Student: The target is a Novosphingobium protein containing an RNA polymerase sigma factor 70 region 4 type 2 domain: MSRQPSRRALLRAERRGLSRMTPFQREVFLTLRIETVSYAELARHHGVGVGEIETAFTQALLILMRCVREREPWWRRLWPW

The starting design is an 80-residue minibinder: MKPKVKRYVARVRRKNGRIYVTVQRYRASSSSGKLVPEYPVFRLFAPPANEKDVLEALRIHFYLTPEEPIEVEEIEEEEE

Predicted starting complex, target first:
Amino acid sequence: MSRQPSRRALLRAERRGLSRMTPFQREVFLTLRIETVSYAELARHHGVGVGEIETAFTQALLILMRCVREREPWWRRLWPW
Amino acid sequence: MKPKVKRYVARVRRKNGRIYVTVQRYRASSSSGKLVPEYPVFRLFAPPANEKDVLEALRIHFYLTPEEPIEVEEIEEEEE
């Protein structure tokens, strides 16, 4: 509760999370963060239903949360992947 | 450049063995200072066991500091 990851640790975890997402999940996650687009517009762009956008966003968030909870090995800070 | 988001409200509805979460963001109007809703509303659904994880991940998604709460409201709906 009182502990919080550093900003750099969160950014590293986010990078790991993005690499673990499917391309579709990643695009949904980033688009919803960066742009002001509706779910309907995003669904139309990808040729899917709005429910599929909602599912992808949820899965992306869960992947992110798992990465945030992982204990980082010391060498991870030095590894570019 | 938009004003900073001032308030996040997550409304959680339970239906069909899942939770449905919407997040409404509010920004201060540049002209009046009153909080106005921002669109689109974020929407997702998940198994109930994942509720805590989803809410915590949303804090990260929005880059919230520990001082910035997501207000959680439980919404009751009648089942069909």

How does it sit?

Tutor: Every structure and outcome here is computed, not measured. The binder's fourth strand, including residues 42 to 45, lies against target Leu32, Tyr39, Glu54, Phe57 and Thr58. Its helix covers a hydrophobic stretch from target Phe57 to Val68, and the following loop reaches target Gln4, Glu14 and Arg33.

Student: What happens when the binder takes p.Arg43Phe and p.Ala57Pro?

Tutor: This step is far inferior by the score, with no reliable pose. Phenylalanine cannot keep Arg43's salt bridge to target Glu54. Proline may distort the helix where Ala57 meets target Leu61 and Met65.

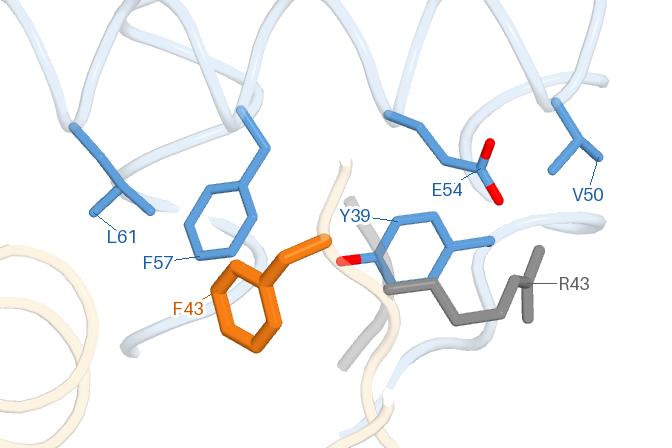
The p.Arg43Phe variant is overlaid on the earlier pose, old side chain gray and new orange, with target residues including Tyr39 and Glu54 in blue. Throughout, dashed lines are the polar contacts of just the one model drawn; only those that persist from model to model count as bonds in the text.

Student: And p.Asp53Leu with p.Glu56Tyr?

Tutor: They are predicted to destabilize the complex greatly. Both original helix residues touch target Met65, and Asp53 pairs with target Arg69. Losing negative charge may matter, but the variant's placement is uncertain.

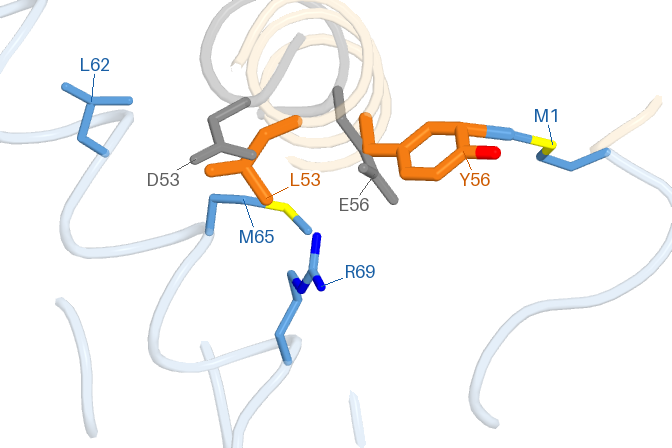
Mutations p.Asp53Leu and p.Glu56Tyr appear beside target Met65 and Arg69.

Student: What about p.Leu44Glu and p.Phe45His?

Tutor: The result is far inferior by the score and cannot be placed reliably. In the strand, Leu44 rests on target Phe57, and Phe45 on target Gly51 and Glu54. Burying glutamate against an aromatic ring is plausibly costly.

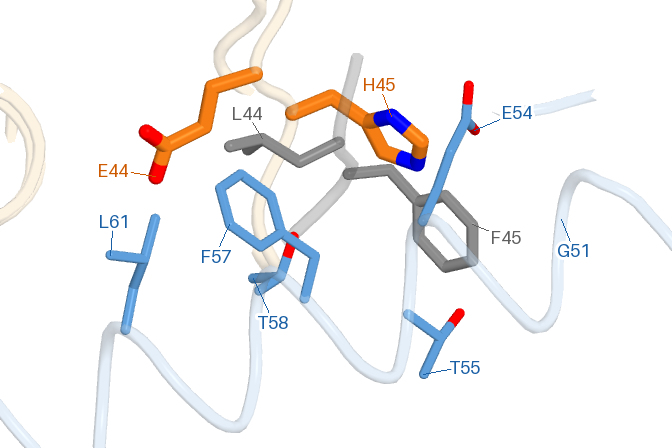
Mutations p.Leu44Glu and p.Phe45His appear with target Glu54, Phe57 and Thr58.

Student: How do p.Pro40Ile and p.Asp53Tyr fare?

Tutor: They are predicted to destabilize the complex severely, leaving no dependable pose. Isoleucine may loosen the loop where Pro40 meets target Thr36 to Ser38, while tyrosine lacks the charge to pair with target Arg69.

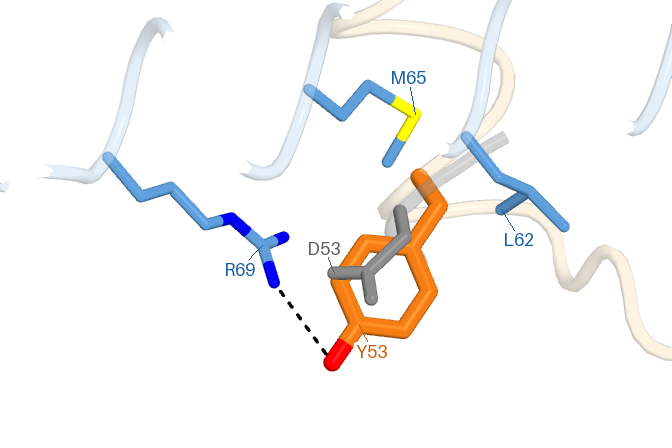
Target Leu62, Met65 and Arg69 are drawn around p.Asp53Tyr.

Student: And p.Leu58Ile with p.Ile60Arg?

Tutor: By the score, this is far inferior, and its pose is unresolved. Leu58 lies against target Phe57 and Leu61, and Ile60 against target Leu64 and Val68. Altered branching and a new charge probably suit this hydrophobic helix face poorly.

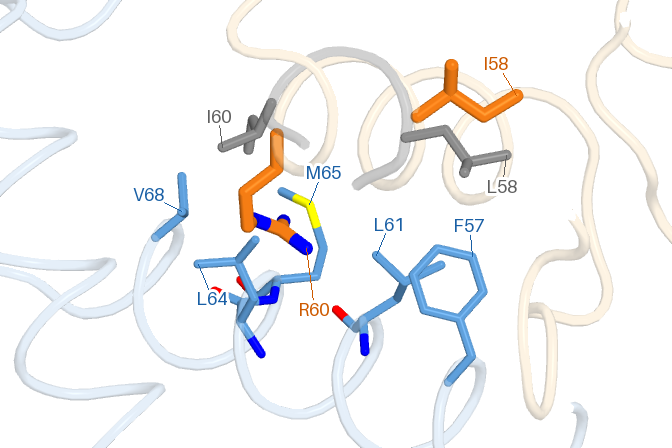
Mutations p.Leu58Ile and p.Ile60Arg are overlaid on the earlier pose near target Phe57, Leu61, Leu64 and Val68.

Student: What do p.Arg43Lys and p.Glu56Val do?

Tutor: They are inferior by the score, without a trustworthy pose. Lysine keeps the charge but may not reproduce arginine's fit against target Tyr39 and Glu54. Valine, a poorer helix former, replaces a residue touching target Met65.

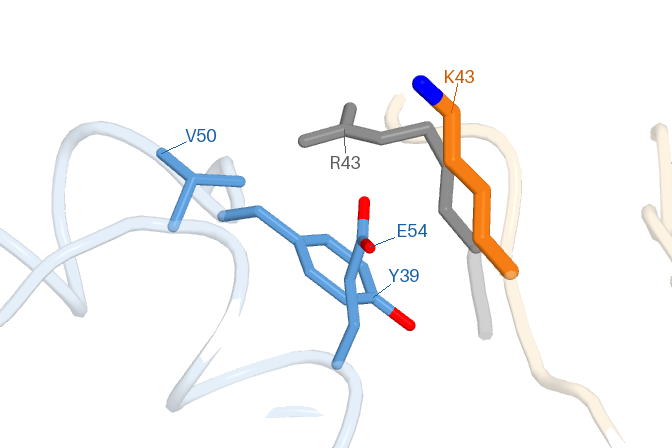
Mutation p.Arg43Lys appears with target Tyr39, Val50 and Glu54.

Student: How about p.Asn50Phe and p.His61Leu?

Tutor: The pair is predicted to destabilize the complex. Loop residue Asn50 touches target Leu62, while His61 sits among target Phe29, Arg33, Phe57 and Leu61. That pocket may prefer a ring, though the new contacts are uncertain. The starting design remains the running best.

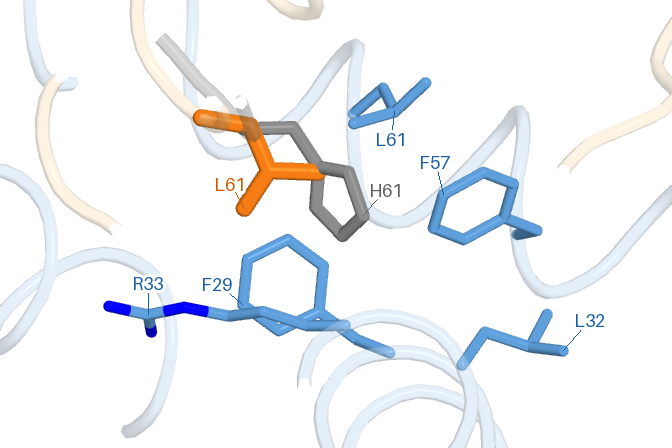
Target Phe29, Arg33 and Phe57 are drawn around p.His61Leu.

Student: And p.Ala57Tyr with p.Glu74Ile?

Tutor: This step is superior by the score and becomes the running best. Where alanine touches target Leu61 and Met65, tyrosine reaches target Phe29, Phe57 and Leu61. The pose shifts: binder Arg18 and Arg25 gain salt bridges to target Glu54 and Glu35, while binder Phe42 leaves target Leu32 and Phe57. Strand position 74 makes no consistent contact either way, but the mutations' effects cannot be separated.

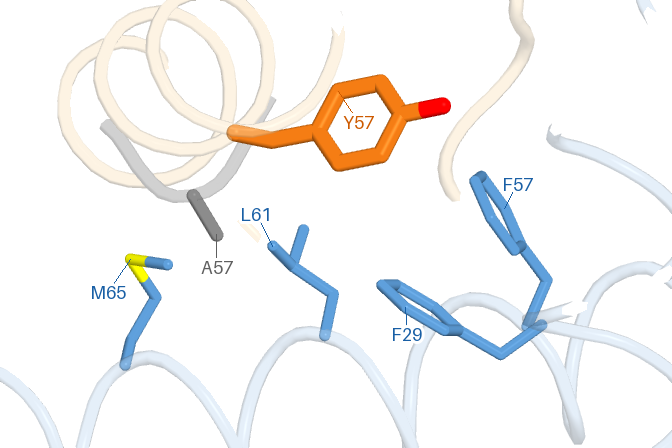
Mutation p.Ala57Tyr appears with target Phe29, Phe57, Leu61 and Met65.

Student: What follows from p.Val36Ile and p.Arg59Tyr?

Tutor: They are far inferior to the new running best by the score, with no reliable pose. Neither strand residue Val36 nor helix residue Arg59 consistently touches the target, so contacts do not explain this.

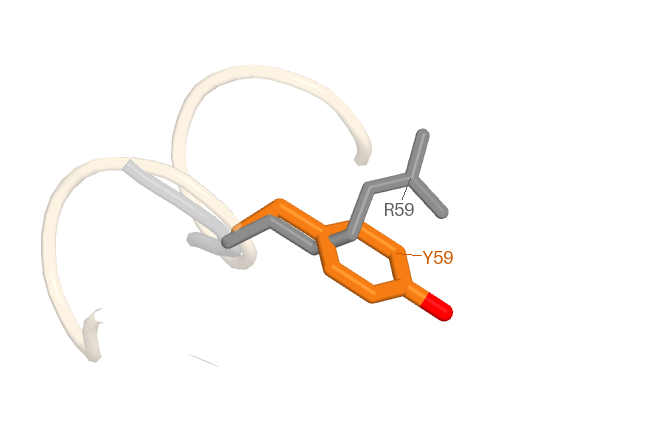
The p.Arg59Tyr variant is overlaid on the earlier pose, with no target residue near enough to draw.

Student: And p.His61Phe with p.Phe62Leu?

Tutor: They are predicted to destabilize the complex greatly, and the placement becomes uncertain. In the running best, His61 hydrogen-bonds to target Glu35, which binder Phe62 grazes. A phenylalanine side chain cannot make such a bond, and leucine may disturb the helix's packing.

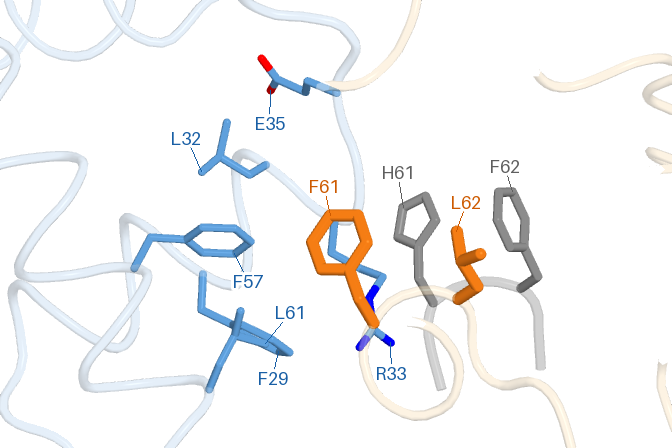
Mutations p.His61Phe and p.Phe62Leu appear near target Phe29, Arg33 and Glu35.

Student: What if p.His61Phe comes with p.Tyr39Arg?

Tutor: That is inferior by the score. Phe61 keeps the backbone hydrogen bond to target Arg33 and meets target Phe29 and Phe57, but the new loop arginine only brushes target Thr36. Both mutated positions lose hydrogen bonds to target Glu35, and binder Arg25 loses its salt bridge there, which may outweigh the added packing.

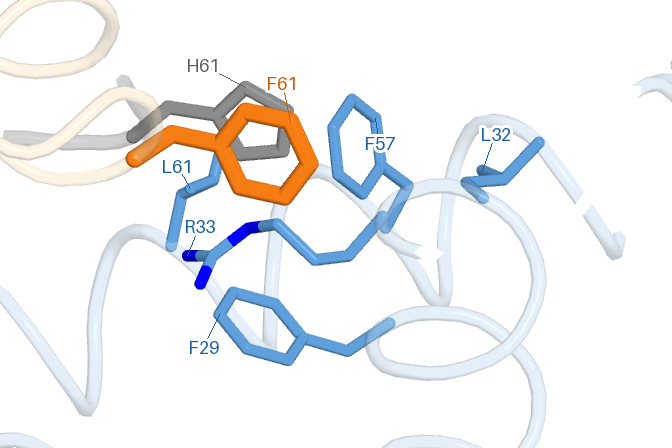
Mutation p.His61Phe appears near target Phe29, Arg33 and Phe57, with the old binder overlaid on the new pose.

Student: How do p.Phe45Val and p.Tyr57Gly fare?

Tutor: They are predicted to stabilize the complex, and both carry forward. The two old rings lean on target Phe57 and Leu61. Val45 instead meets target Glu54 and makes a backbone hydrogen bond to target Thr58, while Gly57 only skims the surface. The pose shifts, giving up the Arg18 and Arg25 salt bridges but restoring Phe42's packing and Arg43's backbone bond to target Tyr39. Less bulk may let the strand settle back.

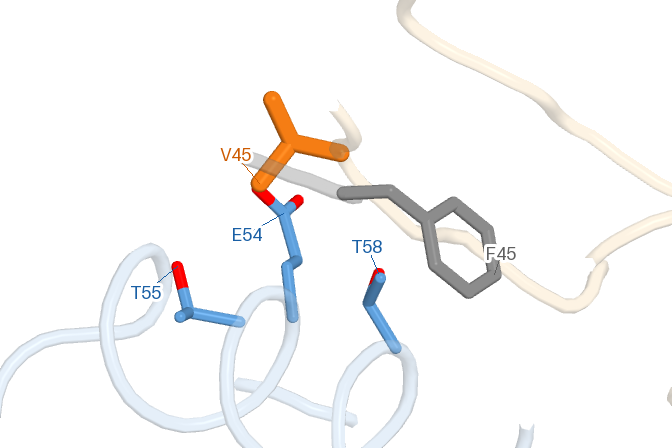
Mutation p.Phe45Val appears near target Glu54, Thr55 and Thr58, with the old binder overlaid on the new pose.

Student: And p.Phe42Tyr with p.Tyr63Val?

Tutor: By the score, they are inferior. Tyr42 still touches target Phe57 and hydrogen-bonds to the backbone of target Leu32. In the loop, Val63 loses tyrosine's hydrogen bonds to target Glu14 and Arg33 and finds no lasting replacement, a plausible cost.

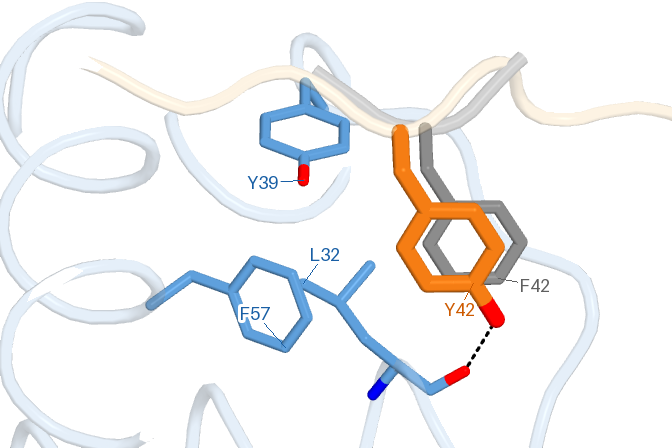
Target Leu32, Tyr39 and Phe57 are drawn around p.Phe42Tyr.

Student: What about p.Lys52Arg and p.His61Phe?

Tutor: This step is superior by the score and becomes the running best. Helix position 52 makes no consistent contact. Phe61 keeps histidine's contacts with target Phe29, Leu32, Arg33 and Phe57, although binder Tyr63 loses its bond to target Glu14. A nonpolar ring may suit this pocket now that histidine has no bond to target Glu35 to give up, but Arg52 could also contribute.

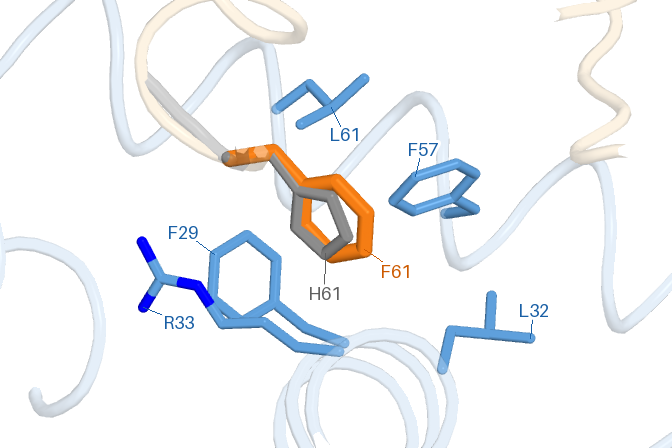
Mutation p.His61Phe appears among target Phe29, Leu32, Arg33 and Phe57.

Student: And p.Val9Arg with p.Asn50Tyr?

Tutor: They are predicted to destabilize the complex. Strand position 9 has no regular target contact, and Tyr50 touches target Leu62 as asparagine does. Elsewhere, binder Ile60 and Tyr63 lose hydrogen bonds to target Arg33, which may explain the decline.

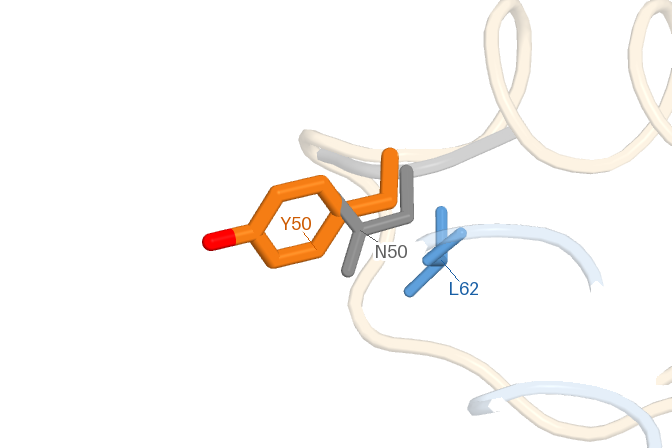
Mutation p.Asn50Tyr appears beside target Leu62.

Student: What if p.Asn50Tyr comes with p.Arg59Tyr?

Tutor: That is also inferior by the score. Tyr50 stays on target Leu62, and position 59 still lacks a steady partner. Binder Glu56 gains a salt bridge to target Arg69, but the same two bonds to target Arg33 disappear. This casts suspicion on Tyr50 without isolating it.

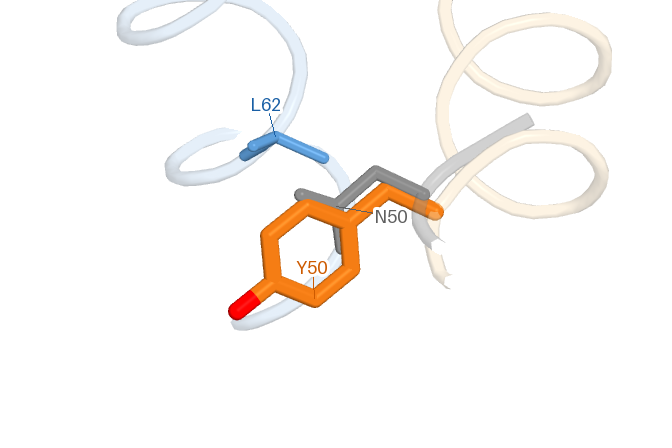
Target Leu62 is drawn next to p.Asn50Tyr.

Student: How do p.Val54Leu and p.Tyr63Ile fare?

Tutor: They are predicted to destabilize the complex greatly. In the helix, Leu54 presses on target Thr58 and Leu61, which valine only grazes. Ile63 trades tyrosine's contacts with target Arg33 for a backbone bond to target Arg7, and binder Leu58, Ile60 and Pro66 also lose contacts. Crowding and the missing tyrosine could both matter.

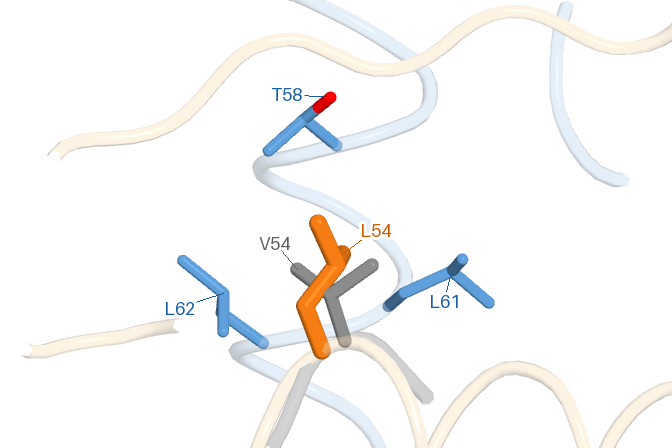
Mutation p.Val54Leu appears with target Thr58, Leu61 and Leu62.

Student: Which design is best overall?

Tutor: The one carrying p.Phe45Val, p.Lys52Arg, p.Ala57Gly, p.His61Phe and p.Glu74Ile is far superior to the start by the score, with a confidently predicted interface: MKPKVKRYVARVRRKNGRIYVTVQRYRASSSSGKLVPEYPVFRLVAPPANERDVLEGLRIFFYLTPEEPIEVEIIEEEEE

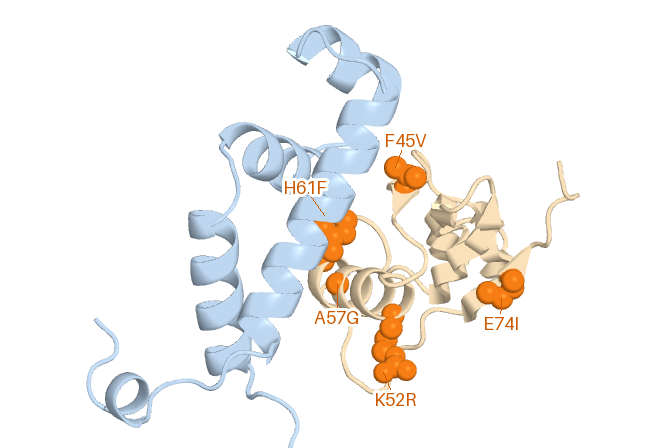
The final complex shows the target in pale blue, the binder in pale orange and side chains differing from the start as orange spheres.

Student: What does this target want from a binder?

Tutor: The predictions favor hydrophobic binder residues Phe42, Leu44, Leu58 and Phe61 around target Phe57, with Ile60 against target Leu64 and Val68. Polar contacts frame that core: Arg43 pairs with target Glu54, Asp53 with target Arg69, and Tyr63 hydrogen-bonds to target Arg33. Backbone bonds reach target Arg33, Tyr39 and Thr58, in a pose that appears to suit small residues at binder positions 45 and 57 together.

Because the mutations come in pairs, the warnings are tentative. In the binder, the predictions disfavor charge at 44 or 60, proline at 57, aromatic residues at 50, and replacing Arg43, Asp53 or Tyr63.